Mutating a minibinder against the M48 family metallopeptidase of Segatella copri

Target sequence: MAQVNEKRIDFYYCHDTKFDNRNIQSWLRNIIKNKILDLANIELPKRLHYWEKEKNLYARQVIIKKMKRRNIWGQCSIYKQIFLPPKIVVFPLELIDEIILHEMSHLKFMHHRKQFWEYFSFLLGRDAKLCKMKESIFFAKYDEMIEFLLK

Starting binder sequence: MSMTPEEADRELEEIIRGHREWAADAEDQGERERYRYYRRRLRRAERALRRLRREGNEESAREVEAGLAEDRREEAEFGDELGGSSSPPRR

In silico complex, binder last:
């Protein structure tokens, strides 16, 4: 049995619970996924809207969805839709902001050439290339855990 | 609010430019299927623009508006399968 509240999940189990059981594992993963999805649908649009207002730069639509390609943490369509996967809601806020501002930069530059990086650094207020390095380190350390929890 | 022919023209020009840029990005990355995806959509947008400029009326602008709405729905549902995305985070 699980109880979910704002910042944690409380699990209640009996003495003879077998945590290596496939059904118990599936149940635990489903609870975690549901909480992450609920938080993402609230917090990610809220954070995007904050930056839209701060930068006076607006997407046509924000869509919270699981990406089919694992290595995508955000996407901006030609139609100015910004897609954010629910899993990033558990990232440090600084990284979430970097992802959001990266996608917002594509509202103006639909490429990864010099102008894009200059504009992204401008929106971010710091060197965007340093942000990319930090993201790589975080991803390498936590990718297996995140994928296991969300599979 | 219905798109005017002038608004539709401007929107299609922006869409065409975006598809060219992302097709070039896909080529830079060696992503053959993503490249073909953007090239196909680019050609569709170019045909729509040529028709709009030939007809130049409110009906052709409505067709552009409807086509763009459909394209946005397709991108929201299927774009991350074959369509390109901007990183981050590209590793």

Every structure and every effect on binding described here is a computed prediction, not a measurement.

1. Q: In the starting binder, Asp25 and Asp28 on helix 1 form a hydrogen bond to target His112 and a salt bridge with target Arg113, respectively. Asp80 on helix 3 pairs with target Lys65 and lies against Met67 and Lys68. What does D25L+D28Y+D80N do? A: It is predicted to weaken binding greatly, so the starting design remains the parent sequence. The complex cannot be placed reliably, leaving the new contacts unknown. Stripping away acids that face a basic surface is a plausible cause, though no single mutation can be blamed.

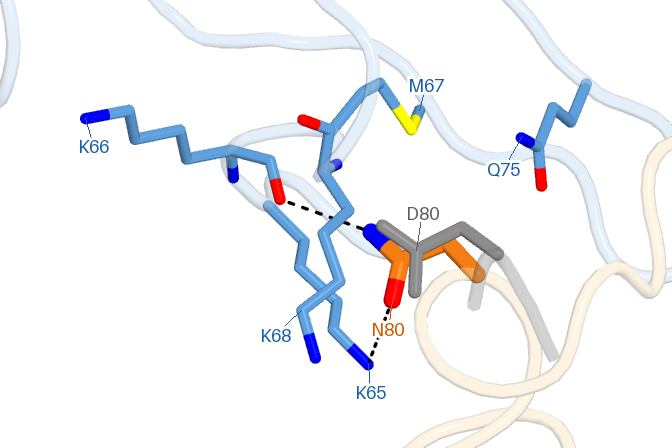
D80N is shown near target Lys65, Met67 and Lys68, with the old side chain in gray, the new one in orange and target residues in blue. The close-ups each come from a single predicted structure, whose polar contacts are dashed; only those that persist from model to model count as bonds in the text.

2. Q: Binder Ile15, on helix 1, rests against target Tyr79. How does I15V compare? A: Predicted affinity is essentially unchanged, and the parent sequence is kept. Valine still reaches Tyr79, which suggests that this contact can spare a carbon.

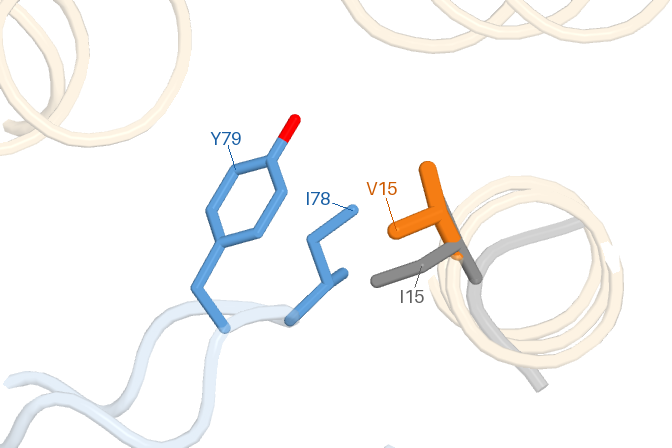
I15V is shown beside target Ile78 and Tyr79.

3. Q: Binder Glu21, on helix 1, touches target Met110 and hydrogen-bonds to its backbone. Binder Arg72, on helix 3, lies against target Arg60 and Tyr79, and its backbone bonds to Gln81. What follows from E21Q+R72M? A: The pair is expected to enhance affinity and is carried into the parent sequence. Gln21 keeps the hydrogen bond and also touches target His111, as does binder Trp22, which gains a backbone bond to Met110. Met72 keeps the arginine's contacts and adds packing on Gln81, while binder Glu11 forms a salt bridge with Arg60. Removing a positive charge beside Arg60 probably helps, but the two mutations are not tested separately.

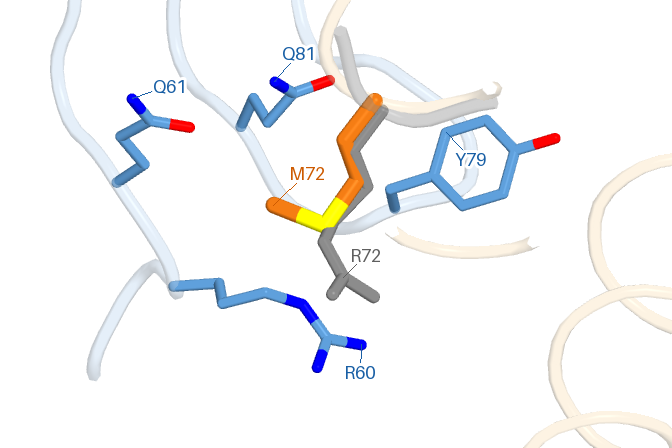
R72M is shown with target Arg60, Gln61, Tyr79 and Gln81.

4. Q: Along binder helix 1, Ile15 now contacts target Ile78 and Tyr79, Arg17 grazes target Lys108, and Asp28 pairs with target Arg113. What is the effect of I15L+R17Q+D28S? A: Predicted affinity decreases, and the mutations are dropped. Leu15 holds Tyr79 but not Ile78, and neither Gln17 nor Ser28 has a stable partner. Binder Gln21 also loses its hold on target Met110 and His111. The missing salt bridge and a looser fit of helix 1 may both contribute.

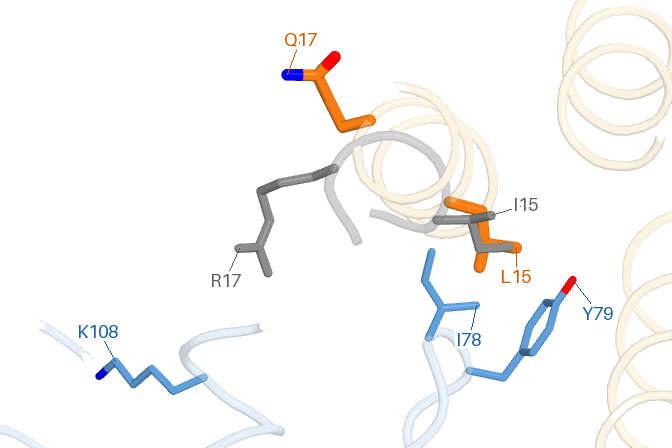
I15L and R17Q are shown with target Ile78, Tyr79 and Lys108.

5. Q: Binder Glu11, on helix 1, forms a salt bridge with target Arg60. What happens with E11Y? A: The calculation disfavors it, so Glu11 stays. Tyrosine only brushes Arg60, which pairs with binder Glu14 instead, and binder Met72 loses its packing on Arg60 and its backbone bond to target Gln81. The glutamate's charge may hold the arginine in a position that suits the neighboring contacts.

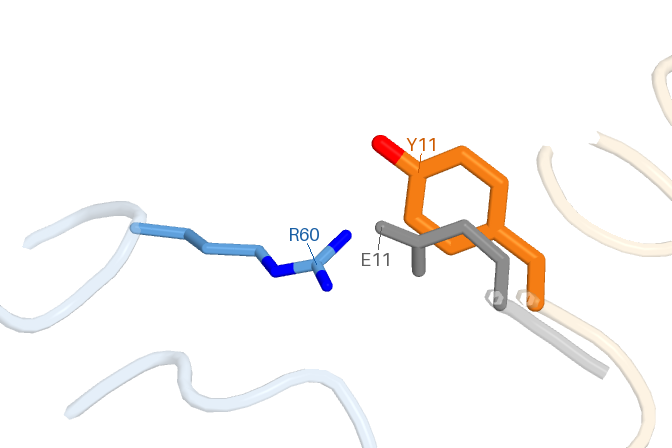
E11Y is shown next to target Arg60.

6. Q: Binder Gln21 hydrogen-bonds to the backbone of target Met110 and sits against Met110 and His111. How does Q21R fare? A: It is predicted to diminish binding sharply and is discarded. Arg21 finds no lasting contact, and binder Trp22 loses its backbone bond to Met110 and its packing on target His106. A long, positive side chain probably fits poorly against a loop that already carries Lys108 and Arg113.

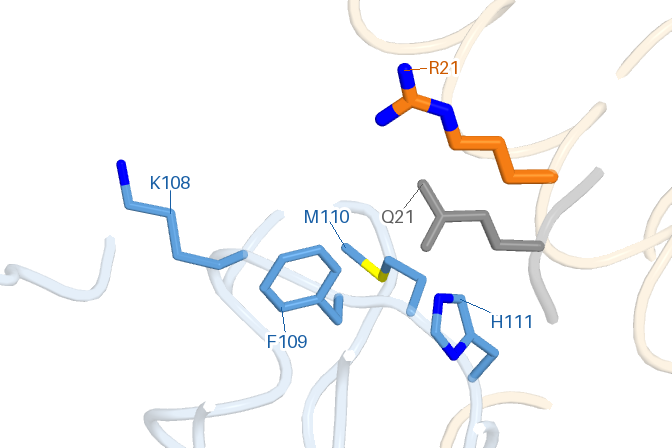
Q21R is shown with target Lys108, Phe109, Met110 and His111.

7. Q: Next to binder Gln21 and its contacts with target Met110 and His111, binder Trp22 touches target Ile78, His106, Met110, His111 and His112. What does Q21E+W22F do? A: This combination is expected to reduce affinity, leaving the parent sequence as it is. Glu21 makes no persistent contact, Phe22 retains only Ile78 and Met110, and binder Asp25 loses its bond to the His112 backbone. Glutamate did reach Met110 in the starting design, so the smaller ring may share responsibility for loosening this patch.

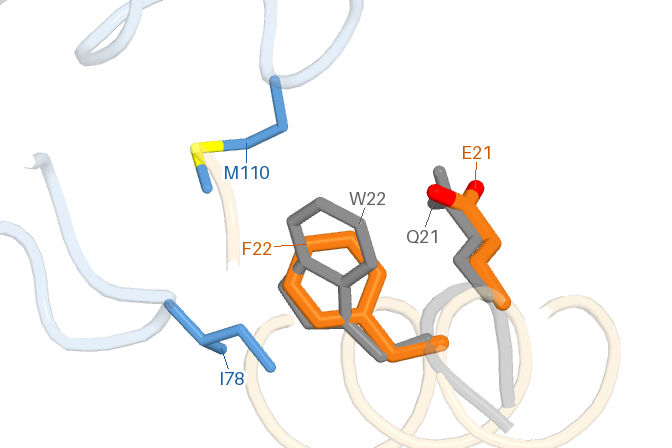
W22F and Q21E are shown near target Ile78 and Met110, with the old binder laid onto the new pose.

8. Q: Binder Trp22 lies between target Ile78 and the histidines around Met110. Binder Ala76, on helix 3, touches target Phe83 and bonds through its backbone to Lys65, while Ser87, in the binder's tail, skims target Trp73 and His102. What comes of W22Y+A76I+S87W? A: The set is predicted to boost binding, and all three mutations join the parent sequence. Tyr22 gives up the histidine contacts, keeps Ile78 and Met110, and hydrogen-bonds to the backbone of target Cys76. Ile76 adds packing on target Ile63. Trp87 settles against target Trp73, Ile99, His102, Trp117 and Glu135, with a hydrogen bond to Glu135 and backbone bonds to Trp73 and Gly74. Filling this partly aromatic pocket is an appealing explanation, but the credit belongs to the set.

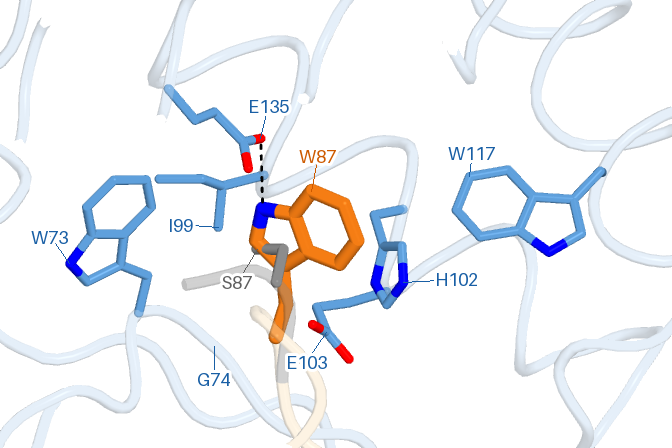
S87W is shown among target Trp73, Gly74, Ile99, His102, Glu103, Trp117 and Glu135.

9. Q: Binder Tyr22 bonds to the backbone of target Cys76 and contacts Ile78 and Met110, while nearby binder Ala24 hardly reaches target Arg113. How does Y22V+A24N compare? A: It is predicted to weaken binding and is not adopted. Val22 keeps the hydrophobic contacts but cannot make the hydrogen bond, and Asn24 remains marginal. Binder Asp25 also loses its bonds to target His112. A large ring at position 22 may help seat this part of helix 1, although the effect of Asn24 cannot be separated out.

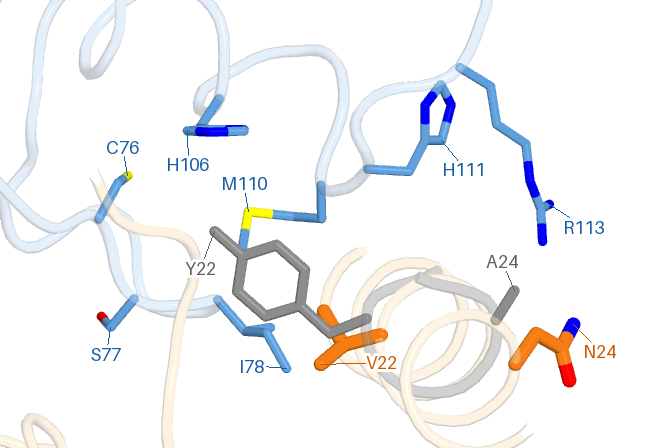
Y22V and A24N are shown with target Cys76, Ile78, Met110 and Arg113 and their neighbors.

10. Q: Binder Gln21 engages target Met110 and His111, whereas Arg91, at the tip of the binder's tail, has no regular partner. What is the effect of Q21L+R91N? A: Predicted affinity decreases, so the parent sequence stands. Leu21 touches Met110 but loses the hydrogen bond and His111, and Asn91 just grazes target Asn71. Binder Asp25 slips from His111 and the His112 backbone. The missing polar group at position 21 seems the likelier cause.

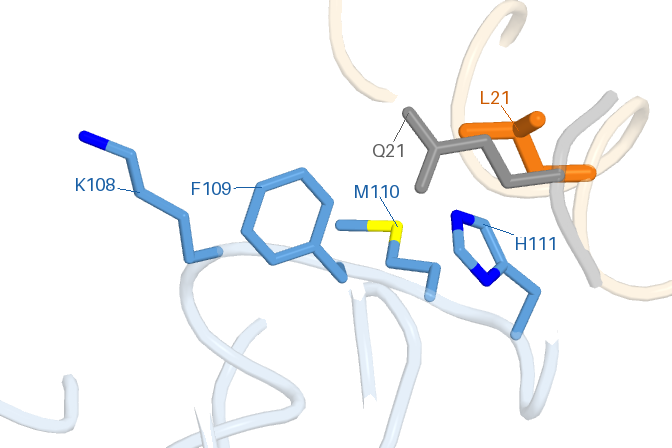
Q21L is shown with target Lys108, Phe109, Met110 and His111.

11. Q: Binder Asp80 pairs with target Lys65, contacts Met67 and Lys68, and bonds to the Lys68 backbone. In the tail, the backbone of binder Gly83 bonds to target Gln75. What happens with D80R+G83N? A: The pair is disfavored by the calculation and set aside. Arg80 lies against Lys65 and Lys68, bringing like charges together, while Asn83 still hydrogen-bonds to Gln75. Turning an attraction into a repulsion probably accounts for much of the loss, though replacing a flexible glycine could also matter.

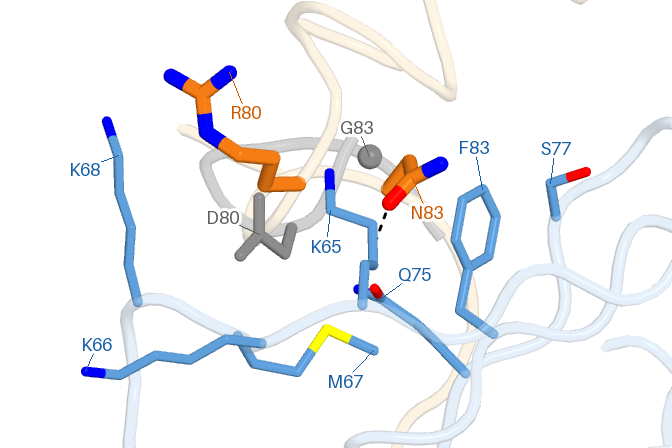
D80R and G83N are shown with target Lys65, Met67, Lys68 and Gln75 and their neighbors.

12. Q: Binder Gln21 holds target Met110 and His111, binder Asp80 bridges to target Lys65, and binder Pro88 rests on target Trp73 and Phe139. What does Q21E+D80N+P88A do? A: Together they are expected to reduce affinity, and none is retained. Glu21 only skims its former partners, Asn80 keeps Met67 alone, and Ala88 shifts to target Asn71 and Ile72. Lost polar contacts at positions 21 and 80 are a reasonable, if unproven, explanation.

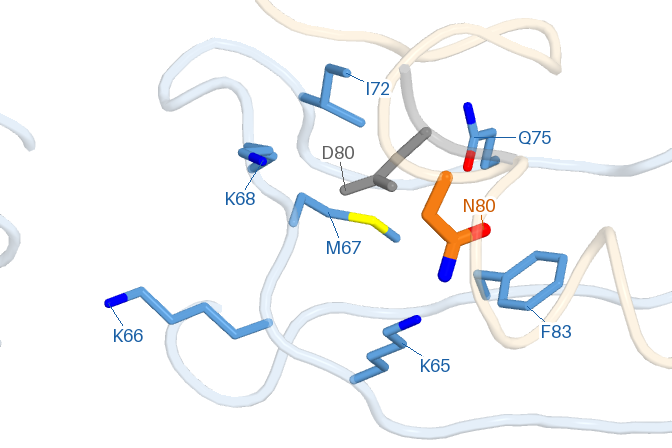
D80N is shown with target Lys65, Met67 and Lys68 and surrounding residues.

13. Q: Binder Glu11 still pairs with target Arg60. How does E11I fare? A: Predicted affinity decreases steeply, and the glutamate is kept. Ile11 makes no lasting contact. Farther along the helix, binder Tyr22 trades its bond to the target Cys76 backbone for one to Met110, and binder Gln21 stops packing on Met110. Taken with E11Y, this suggests that the salt bridge helps position helix 1 as a whole.

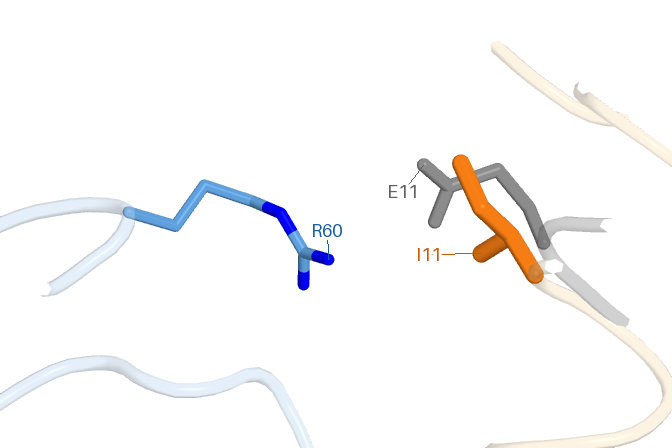
E11I is shown next to target Arg60.

14. Q: Binder Pro88 lies on target Trp73 and Phe139. What follows from P88R? A: The calculation shows no appreciable change, so the parent sequence keeps its proline. Arg88 touches target Asn71 and bonds through its backbone to Lys132, but sits near the like charge of Arg69. Binder Pro89 takes over the contacts with Trp73 and Phe139, so the tail seems able to compensate by shifting.

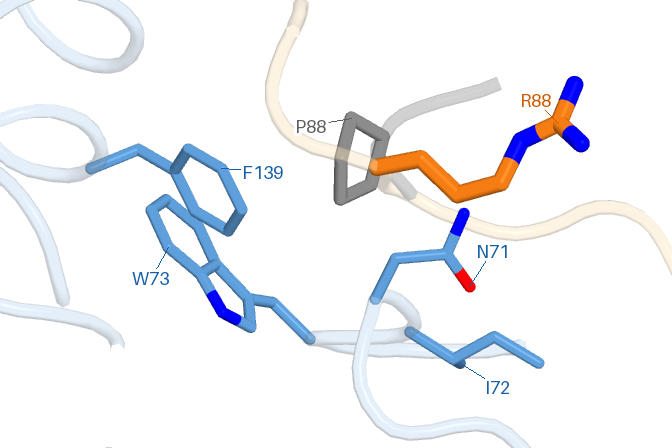
P88R is shown with target Asn71, Ile72, Trp73 and Phe139.

15. Q: Binder His19, on helix 1, sits against target Ile78. What is the effect of H19N? A: It is predicted to strengthen binding and enters the parent sequence. Asn19 scarcely reaches Ile78 and no new contact appears, so the contacts do not explain the gain.

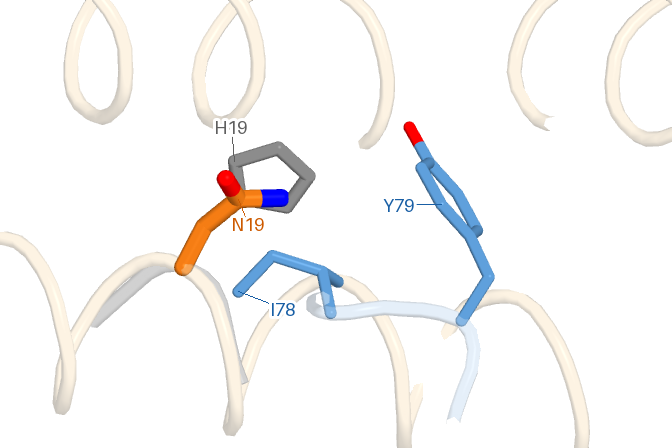
H19N is shown beside target Ile78 and Tyr79.

16. Q: Binder Asn19 grazes target Ile78, binder Ile76 contacts target Ile63 and Phe83, and binder Ser86 brushes target Gly74, His102 and Glu103. How does N19H+I76R+S86D compare? A: It is predicted to diminish binding and is not carried forward. His19 returns to Ile78, Arg76 keeps the isoleucine's contacts, and Asp86 pairs with target Arg69 and touches Ile72. Undoing H19N probably costs something, as may placing a positive charge on a hydrophobic patch near target Lys65. The new salt bridge is not enough to make the set favorable.

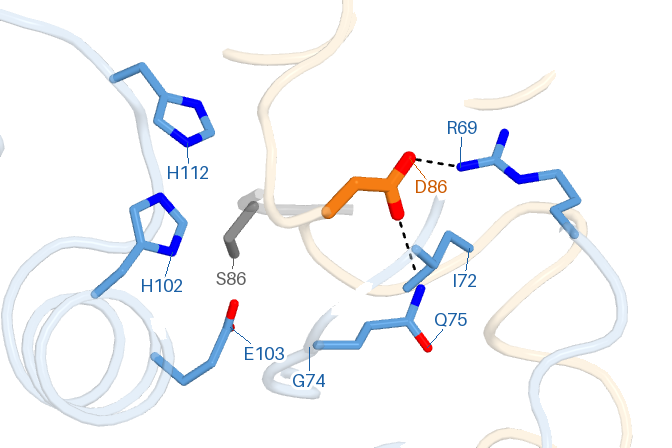
S86D is shown with target Arg69, Ile72, Gly74, His102 and Glu103 and their neighbors.

The best design overall comes from trial 15 and carries H19N+E21Q+W22Y+R72M+A76I+S87W. Its interface is confidently modelled, and it is predicted to bind far more strongly than the starting design.

Final binder sequence: MSMTPEEADRELEEIIRGNRQYAADAEDQGERERYRYYRRRLRRAERALRRLRREGNEESAREVEAGLAEDMREEIEFGDELGGSSWPPRR

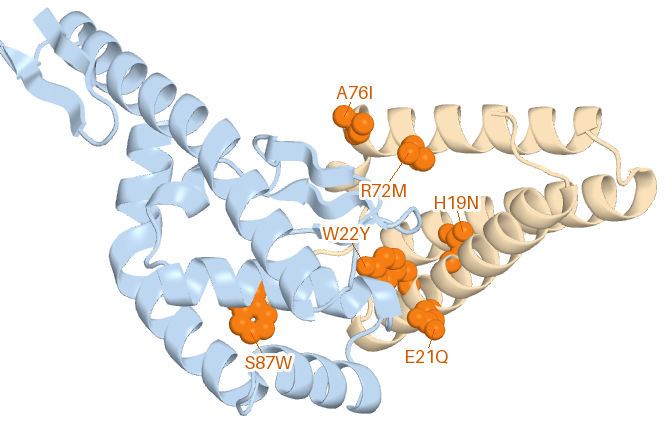
The whole final complex is shown with the target in pale blue, the binder in pale orange and the side chains that differ from the start as orange spheres.

Against this target, the predictions favor acidic binder residues facing its basic side chains. The clearest case is Glu11 opposite target Arg60. Binder Glu14, Asp28, Asp80 and Glu81 pair with target Lys80, Arg113, Lys65 and Lys68, respectively, and binder Asp25 bonds to target His112, though none of these is tested alone.

At the target's Met110 loop, the predictions favor a neutral hydrogen-bonding glutamine at binder position 21 and a large aromatic with a polar group, such as tyrosine, at 22. Hydrophobic side chains suit the rest of the core: isoleucine or valine at 15 against target Tyr79, methionine at 72 beside target Arg60 and Tyr79, and isoleucine at 76 on target Ile63 and Phe83. In the tail, the favored design places Trp87 between target Trp73, Ile99 and His102, while position 88 tolerates arginine as well as proline. Asparagine is preferred to histidine at 19, for no evident reason.

The calculations argue most firmly against hydrophobic replacements for binder Glu11 and against arginine at 21. On the weaker evidence of combined mutations, they also discourage removing the acids at 25, 28 and 80, using phenylalanine or valine at 22, and placing positive charge at 72, 76 or 80, close to the target's own arginines and lysines.